The starting design is a 72-residue minibinder made of two helices joined by a loop, and its target is a CBS domain-containing protein from Micrococcales. Every structure and outcome here is computed, and nothing rests on a binding measurement.

Target: MLVREIMTAPAFSIHAEADLNEALQLLAERRITAVPVVGSDNKVVGVLSEIDILRRAVEPDARAHATPLAESEPLPKTVGEIMTADPRTTTEGADVSDLIDLFTHTSFKSLPVVRDGDLVGVVSRSDVVRALWRSDEDLLDELVSAFHDYGQDHWKITVEHGVVEVRGAGSAVERDVAVAIARSVLGVRRVHVILDGPAEG

Starting design: QEREEDDERALRRLRRYLRVLENLMMLVARRRSSSGGDEETEEEIKQILKMIDKVIEKYRELLEEFRRRRRQ

The predicted pose of the binder on its target:
Amino acid sequence: MLVREIMTAPAFSIHAEADLNEALQLLAERRITAVPVVGSDNKVVGVLSEIDILRRAVEPDARAHATPLAESEPLPKTVGEIMTADPRTTTEGADVSDLIDLFTHTSFKSLPVVRDGDLVGVVSRSDVVRALWRSDEDLLDELVSAFHDYGQDHWKITVEHGVVEVRGAGSAVERDVAVAIARSVLGVRRVHVILDGPAEG
Amino acid sequence: QEREEDDERALRRLRRYLRVLENLMMLVARRRSSSGGDEETEEEIKQILKMIDKVIEKYRELLEEFRRRRRQ
């Protein structure tokens, strides 16, 4: 399963020169907790998270020991001043299993997806969970629909714990085509195709 | 809300078509690179290419329907 199969595209982004109020509004309106930051030419230069903004607004050691003249200190004005620069990114062809490992061992909730530095999408922890946390009944329904869409209605399909079994293949090419169709359904973990042609006696 | 769910389902279906096409083209590429071009392999390639043509035709139909609905 590849990143491009589950990512959100096109991605919402914000320019590094954008003002922080615009960033908060974007995050709230789109109901997202982080957004890729781009410079000129759409190159990814950072990631801005809701927590990055809150950390700057509510730091509890807001220099309580510092002189009260901290009011005259300029607050950050732009996204670029508070963003996480040089962010972890991924690519369209990356393996989702590697993202699962990353999301499991870090606090990252999403990653920008890039192609030659250009932003092409975003992949989130919830995208991965949605792709993998499917009932066998839901998978079977989509598999049946997929095989029907491609004119392949004679197959017998079963699903157990994301493992797909396809019966009715009479040749190696039919088996390989059935695998190709079944693997196009997100959430399928393994595919087994049973050749029944020659054993029919 | 319902319109957004319908659009998401349509986009997921369109993306599934693209994944099938990629998988089928990989099958053709593998057969061309690993075989000496015998008659059985060429017949298998023709079968896969026929399937690819059908998937492309259905993808174009779905894409046109999706675009038409988005305009109205």

The binder's first helix makes most of the contacts. Its Val20, Leu24 and Leu27 lie across target Tyr150, Asp176, Val177, Ala180 and Ser184, flanked by arginines that pair with acidic target side chains. The second helix rests on target Tyr150 and Val173. Each candidate is built on, and compared with, the best design so far, called the working design.

## Candidate 1: positions 20 and 24

Against the starting design, V20S+L24R likely loses on binding by a wide margin. Binder Val20 touches target Tyr150 and Ser184, while Leu24 covers Val177 and Ala180. The variant cannot be placed reliably. Putting a hydroxyl and a charge into this largely nonpolar patch is plausibly costly, though the two effects cannot be separated.

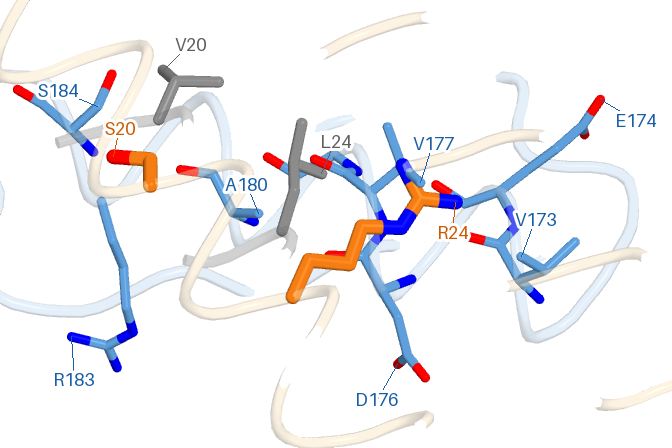
V20S+L24R laid onto the earlier pose near target Val177, Ala180 and Ser184, with old side chains gray, new ones orange and target residues blue. In every panel, a dashed line is a polar contact in that particular model; the description keeps to bonds found in a majority of the models.

## Candidate 2: positions 13 and 31

If the binder acquires R13A+R31I, the complex is predicted to be far less stable. Binder Arg13 forms a salt bridge with target Asp149, and Arg31 with Asp176. Neither new side chain can pair with a carboxylate, and no dependable binding arrangement emerges. Either loss, or both, could be responsible.

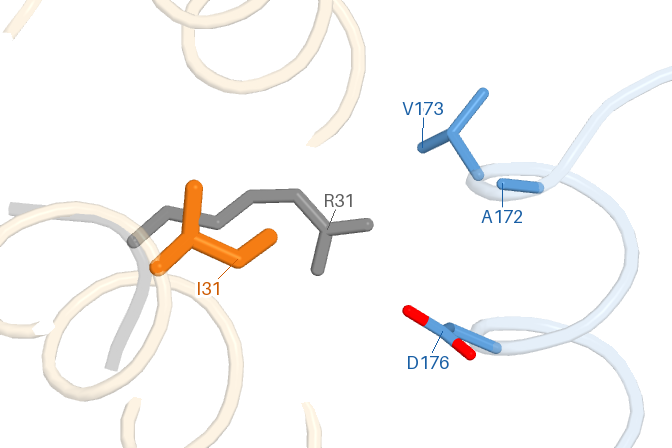
R31I laid onto the earlier pose, beside target Val173 and Asp176.

## Candidate 3: positions 16 and 22

With R16M+E22K in place, the binder is expected to fall far short of the working design. Binder Arg16 bridges target Glu142 and Asp149, which methionine cannot do. Binder Glu22 pairs with target Arg4, which would repel a lysine, although nearby target Glu5 might welcome one. The variant's position is unresolved, so blaming lost salt bridges is an inference.

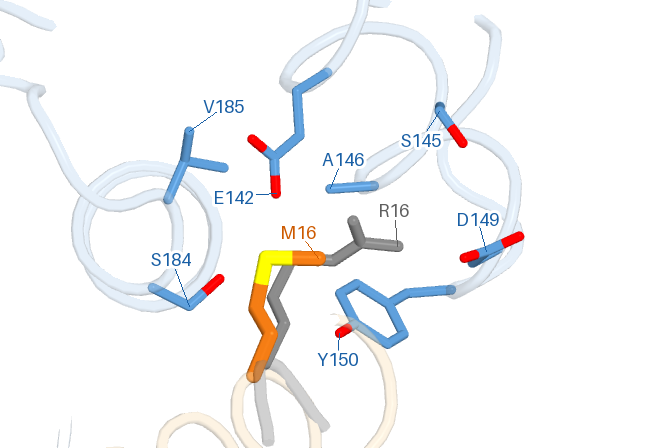
R16M laid onto the earlier pose, near target Glu142, Ala146 and Asp149.

## Candidate 4: positions 20 and 54

For V20A+K54R, we'd expect stronger binding than the working design's. Binder Ala20 keeps the contact with target Tyr150 and gives up Ser184. Lys54 had no lasting contact, whereas Arg54 lies against Tyr150 and hydrogen-bonds to its backbone. Binder Leu27 and Met51 also reach target Val177, and Met51 reaches Gln152.

A smaller residue 20 may let the helices settle closer, or the arginine may supply the gain. Both replacements carry forward.

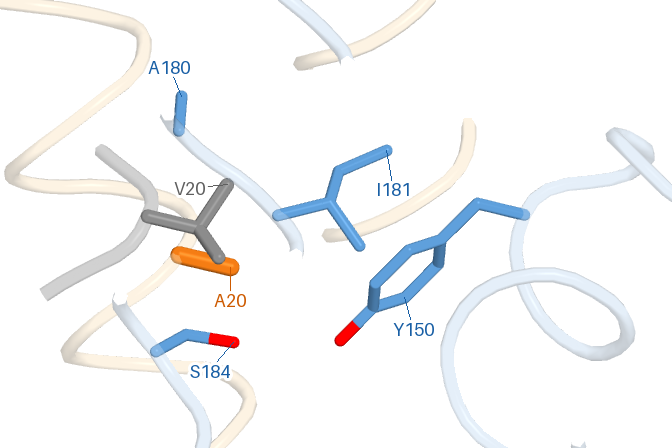
V20A among target Tyr150, Ala180, Ile181 and Ser184.

## Candidate 5: position 24

Compared with the working design, L24Y likely loses heavily on binding. Binder Leu24 fits against target Val177 and Ala180, but the tyrosine variant finds no convincing placement. A rigid ring with a polar tip is probably too much for this space.

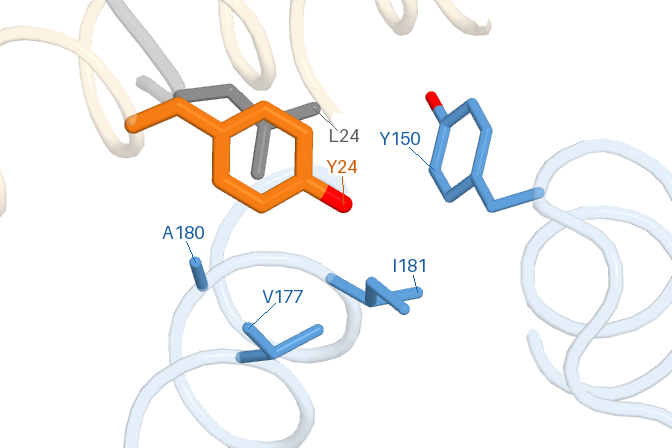
L24Y near target Tyr150, Val177 and Ala180.

## Candidate 6: position 20

Give the binder A20I, and the modelled complex is much less stable. Alanine touches only target Tyr150, while isoleucine also reaches Ile181 and Ser184. Elsewhere, however, binder Leu24 loses target Ala180, Leu27 loses Val177, and Ile48 loses Val173. The extra bulk seems to prop the interface open, so more contacts at one position can mean a poorer fit overall.

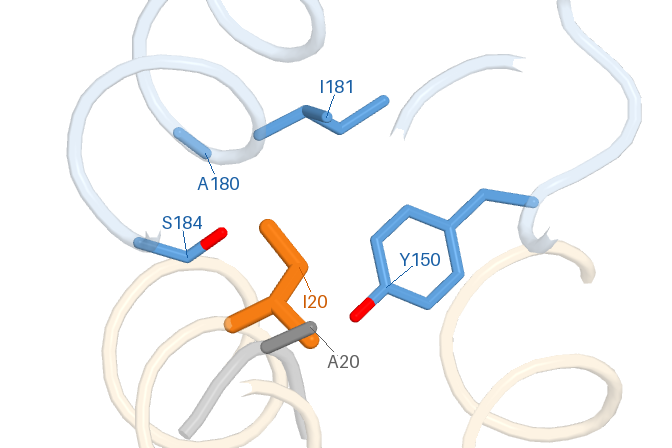
A20I beside target Tyr150, Ile181 and Ser184.

## Candidate 7: position 55

Carrying V55M, the binder is predicted to underperform the working design. Both side chains touch target Tyr150, but with methionine, binder Arg54 stops resting on that residue and binder Tyr17 loses its hydrogen bond to target Asp149. The longer chain may crowd its neighbours.

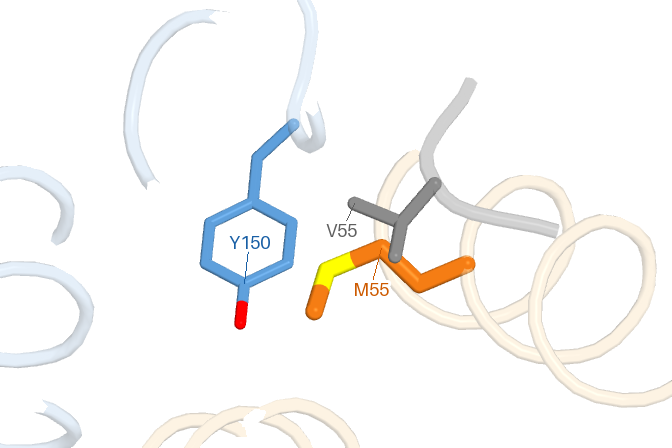
V55M against target Tyr150.

## Candidate 8: positions 20 and 24

For A20I+L24M, we'd expect much weaker binding than the working design's. Binder residue 20 shifts from target Tyr150 to Ile181 and Ser184, while residue 24 leaves Val177 and Ala180 for Tyr150. Binder Arg16 gains a hydrogen bond to target Ser145 and Gln47 meets Val173, but Met51 loses Gln152. Since A20I also fares badly alone, this mainly suggests that a flexible neighbour cannot rescue it.

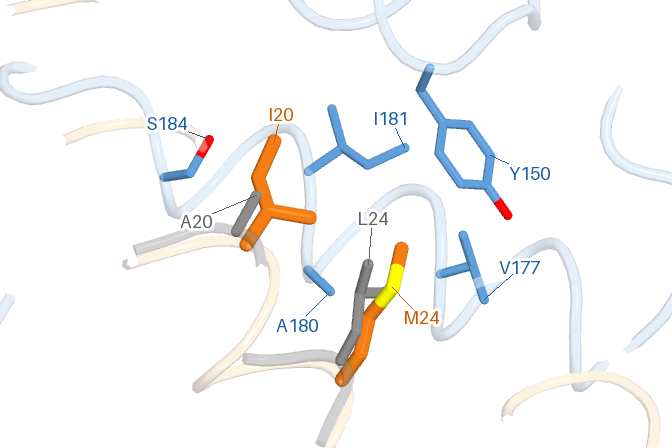
A20I+L24M among target Tyr150, Val177, Ala180, Ile181 and Ser184.

## Candidate 9: positions 51 and 70

Against the working design, M51V+R70L likely wins on binding. Binder Met51 spans target Tyr150, Gln152 and Val177, whereas valine keeps only Val177. Binder Tyr17 also stops lying against target Asp149, and residue 70 has no persistent target contact in either form. The contacts don't explain the gain, and neither replacement is tested alone. Both are kept.

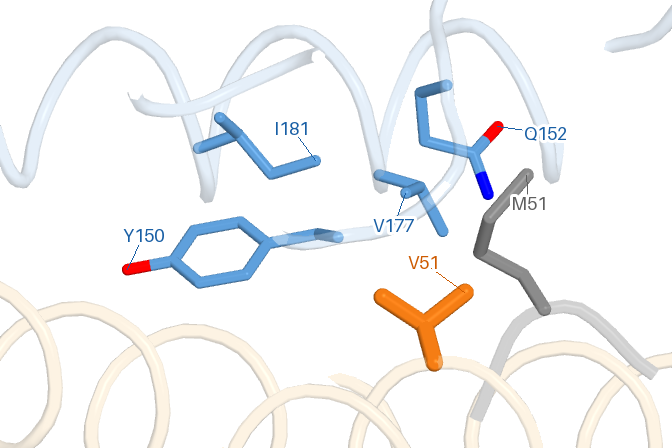
M51V near target Tyr150, Gln152 and Val177.

## Candidate 10: position 17

Assuming the binder acquires Y17H, the complex is predicted to be more stable. Binder Tyr17 leans on target Tyr150 and hydrogen-bonds to Asp149. Histidine keeps the Tyr150 contact and moves its hydrogen bond there, and binder Arg16 gains one to Tyr150 too. The smaller polar ring may let both residues engage that tyrosine. Y17H joins the working design.

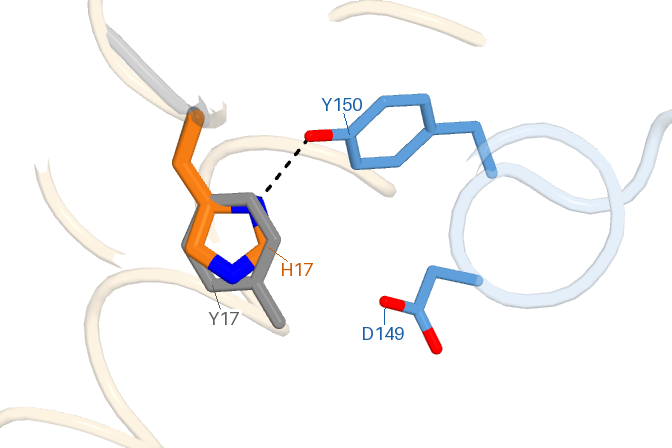
Y17H beside target Asp149 and Tyr150, with the old binder laid onto the new pose.

## Candidate 11: position 20

With A20K in place, the binder is expected to trail the working design badly. Alanine sits against target Tyr150, and the lysine variant yields no trustworthy arrangement. A long, charged side chain probably lacks both room and access to water here.

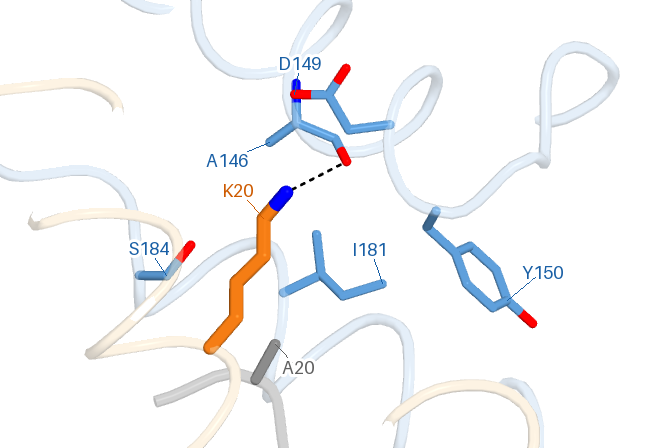
A20K near target Asp149, Tyr150, Ile181 and Ser184.

## Candidate 12: position 31

For R31Y, we'd expect binding on par with the working design's. The binder trades its salt bridge to target Asp176 for a hydrogen bond to the same residue, plus contact with Val173. That looks like an even exchange, suggesting a positive charge is not essential here. Arg31 stays.

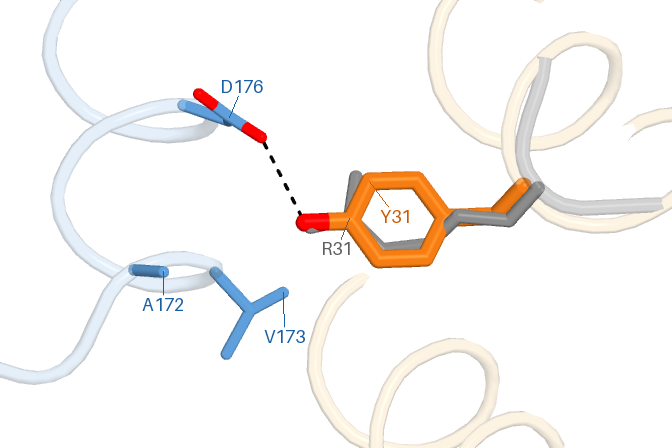
R31Y near target Val173 and Asp176, with the old binder laid onto the new pose.

## Candidate 13: position 37

Against the working design, G37D likely ties on binding. Neither glycine nor aspartate at this binder loop position holds a contact with the target. Binder Arg31 picks up target Val173 without evident benefit, and Gly37 stays.

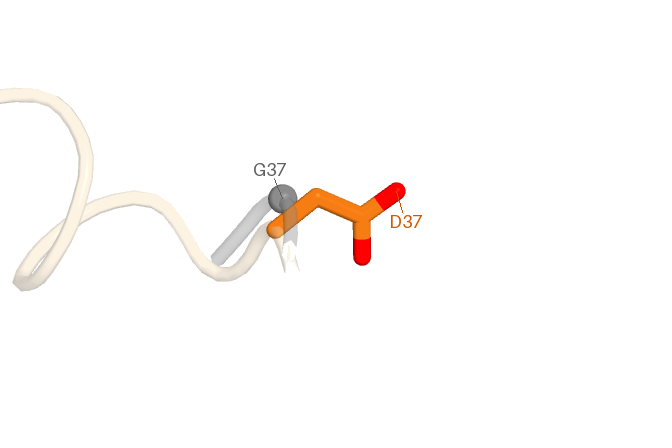
G37D with the old binder laid onto the new pose and no target residue close enough to draw.

## Candidate 14: position 6

If the binder takes on D6R, the complex is predicted to be about as stable as before. This position, early in the first helix, makes no sustained target contact with either charge, which probably explains the indifference. Asp6 remains.

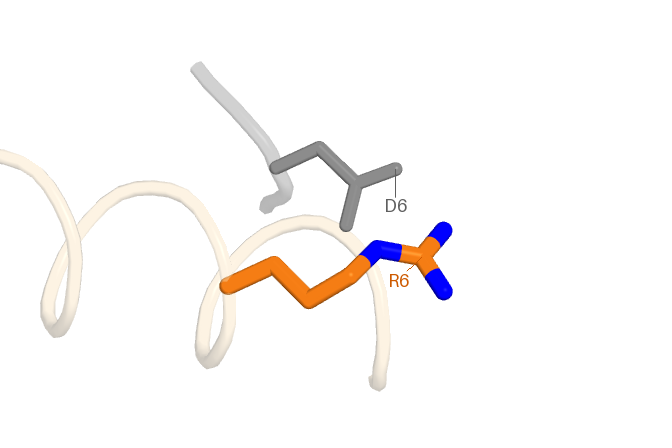
D6R, with no target residue near enough to show.

## Candidate 15: position 44

With E44Q, the binder is expected to match the working design. Glutamate and glutamine both touch target Val173, so this contact seems to rely on their similar shape more than on charge. Glu44 is retained.

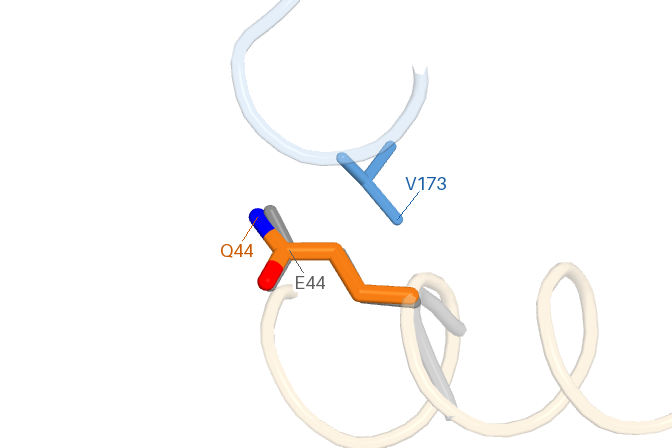
E44Q beside target Val173, with the old binder laid onto the new pose.

## The final design and the target's preferences

The best design overall is candidate 10, carrying Y17H+V20A+M51V+K54R+R70L. It has a confidently modelled interface and is predicted to bind far better than the start.

Final design: QEREEDDERALRRLRRHLRALENLMMLVARRRSSSGGDEETEEEIKQILKVIDRVIEKYRELLEEFRRRLRQ

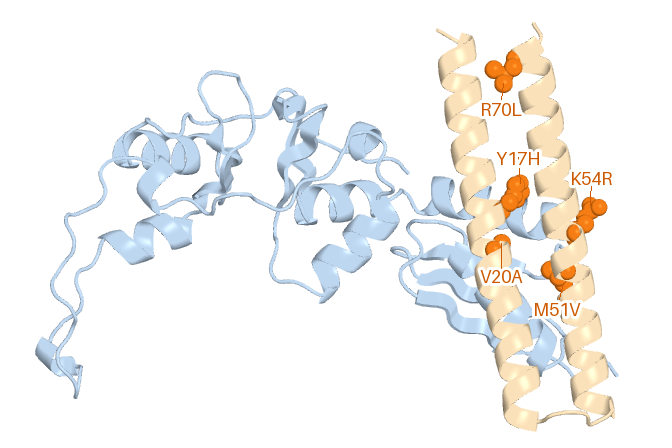
The final complex, with the target pale blue, the binder pale orange and side chains that differ from the start as orange spheres.

The predictions favor a close-fitting nonpolar centre. Binder Ala20 and Val55 meet target Tyr150, Leu24, Leu27 and Val51 cover Val177, and Ile48 touches Val173. Histidine at binder position 17 is favored over tyrosine as a partner for target Tyr150.

Around that centre, the favored design uses polar side chains. Binder Arg16 pairs with target Glu142 and Asp149, while Arg19, Asn23 and Arg54 hydrogen-bond to the backbones of Ser184, Ala180 and, in the final model, Asp149. Arginine or tyrosine at position 31 can serve target Asp176, and positions 6, 37 and 44 tolerate the charge changes tried.

Above all, the predictions argue against bulk or charge in the centre: isoleucine or lysine at 20, tyrosine at 24 and, less severely, methionine at 55. They also caution against removing several surrounding salt bridges at once.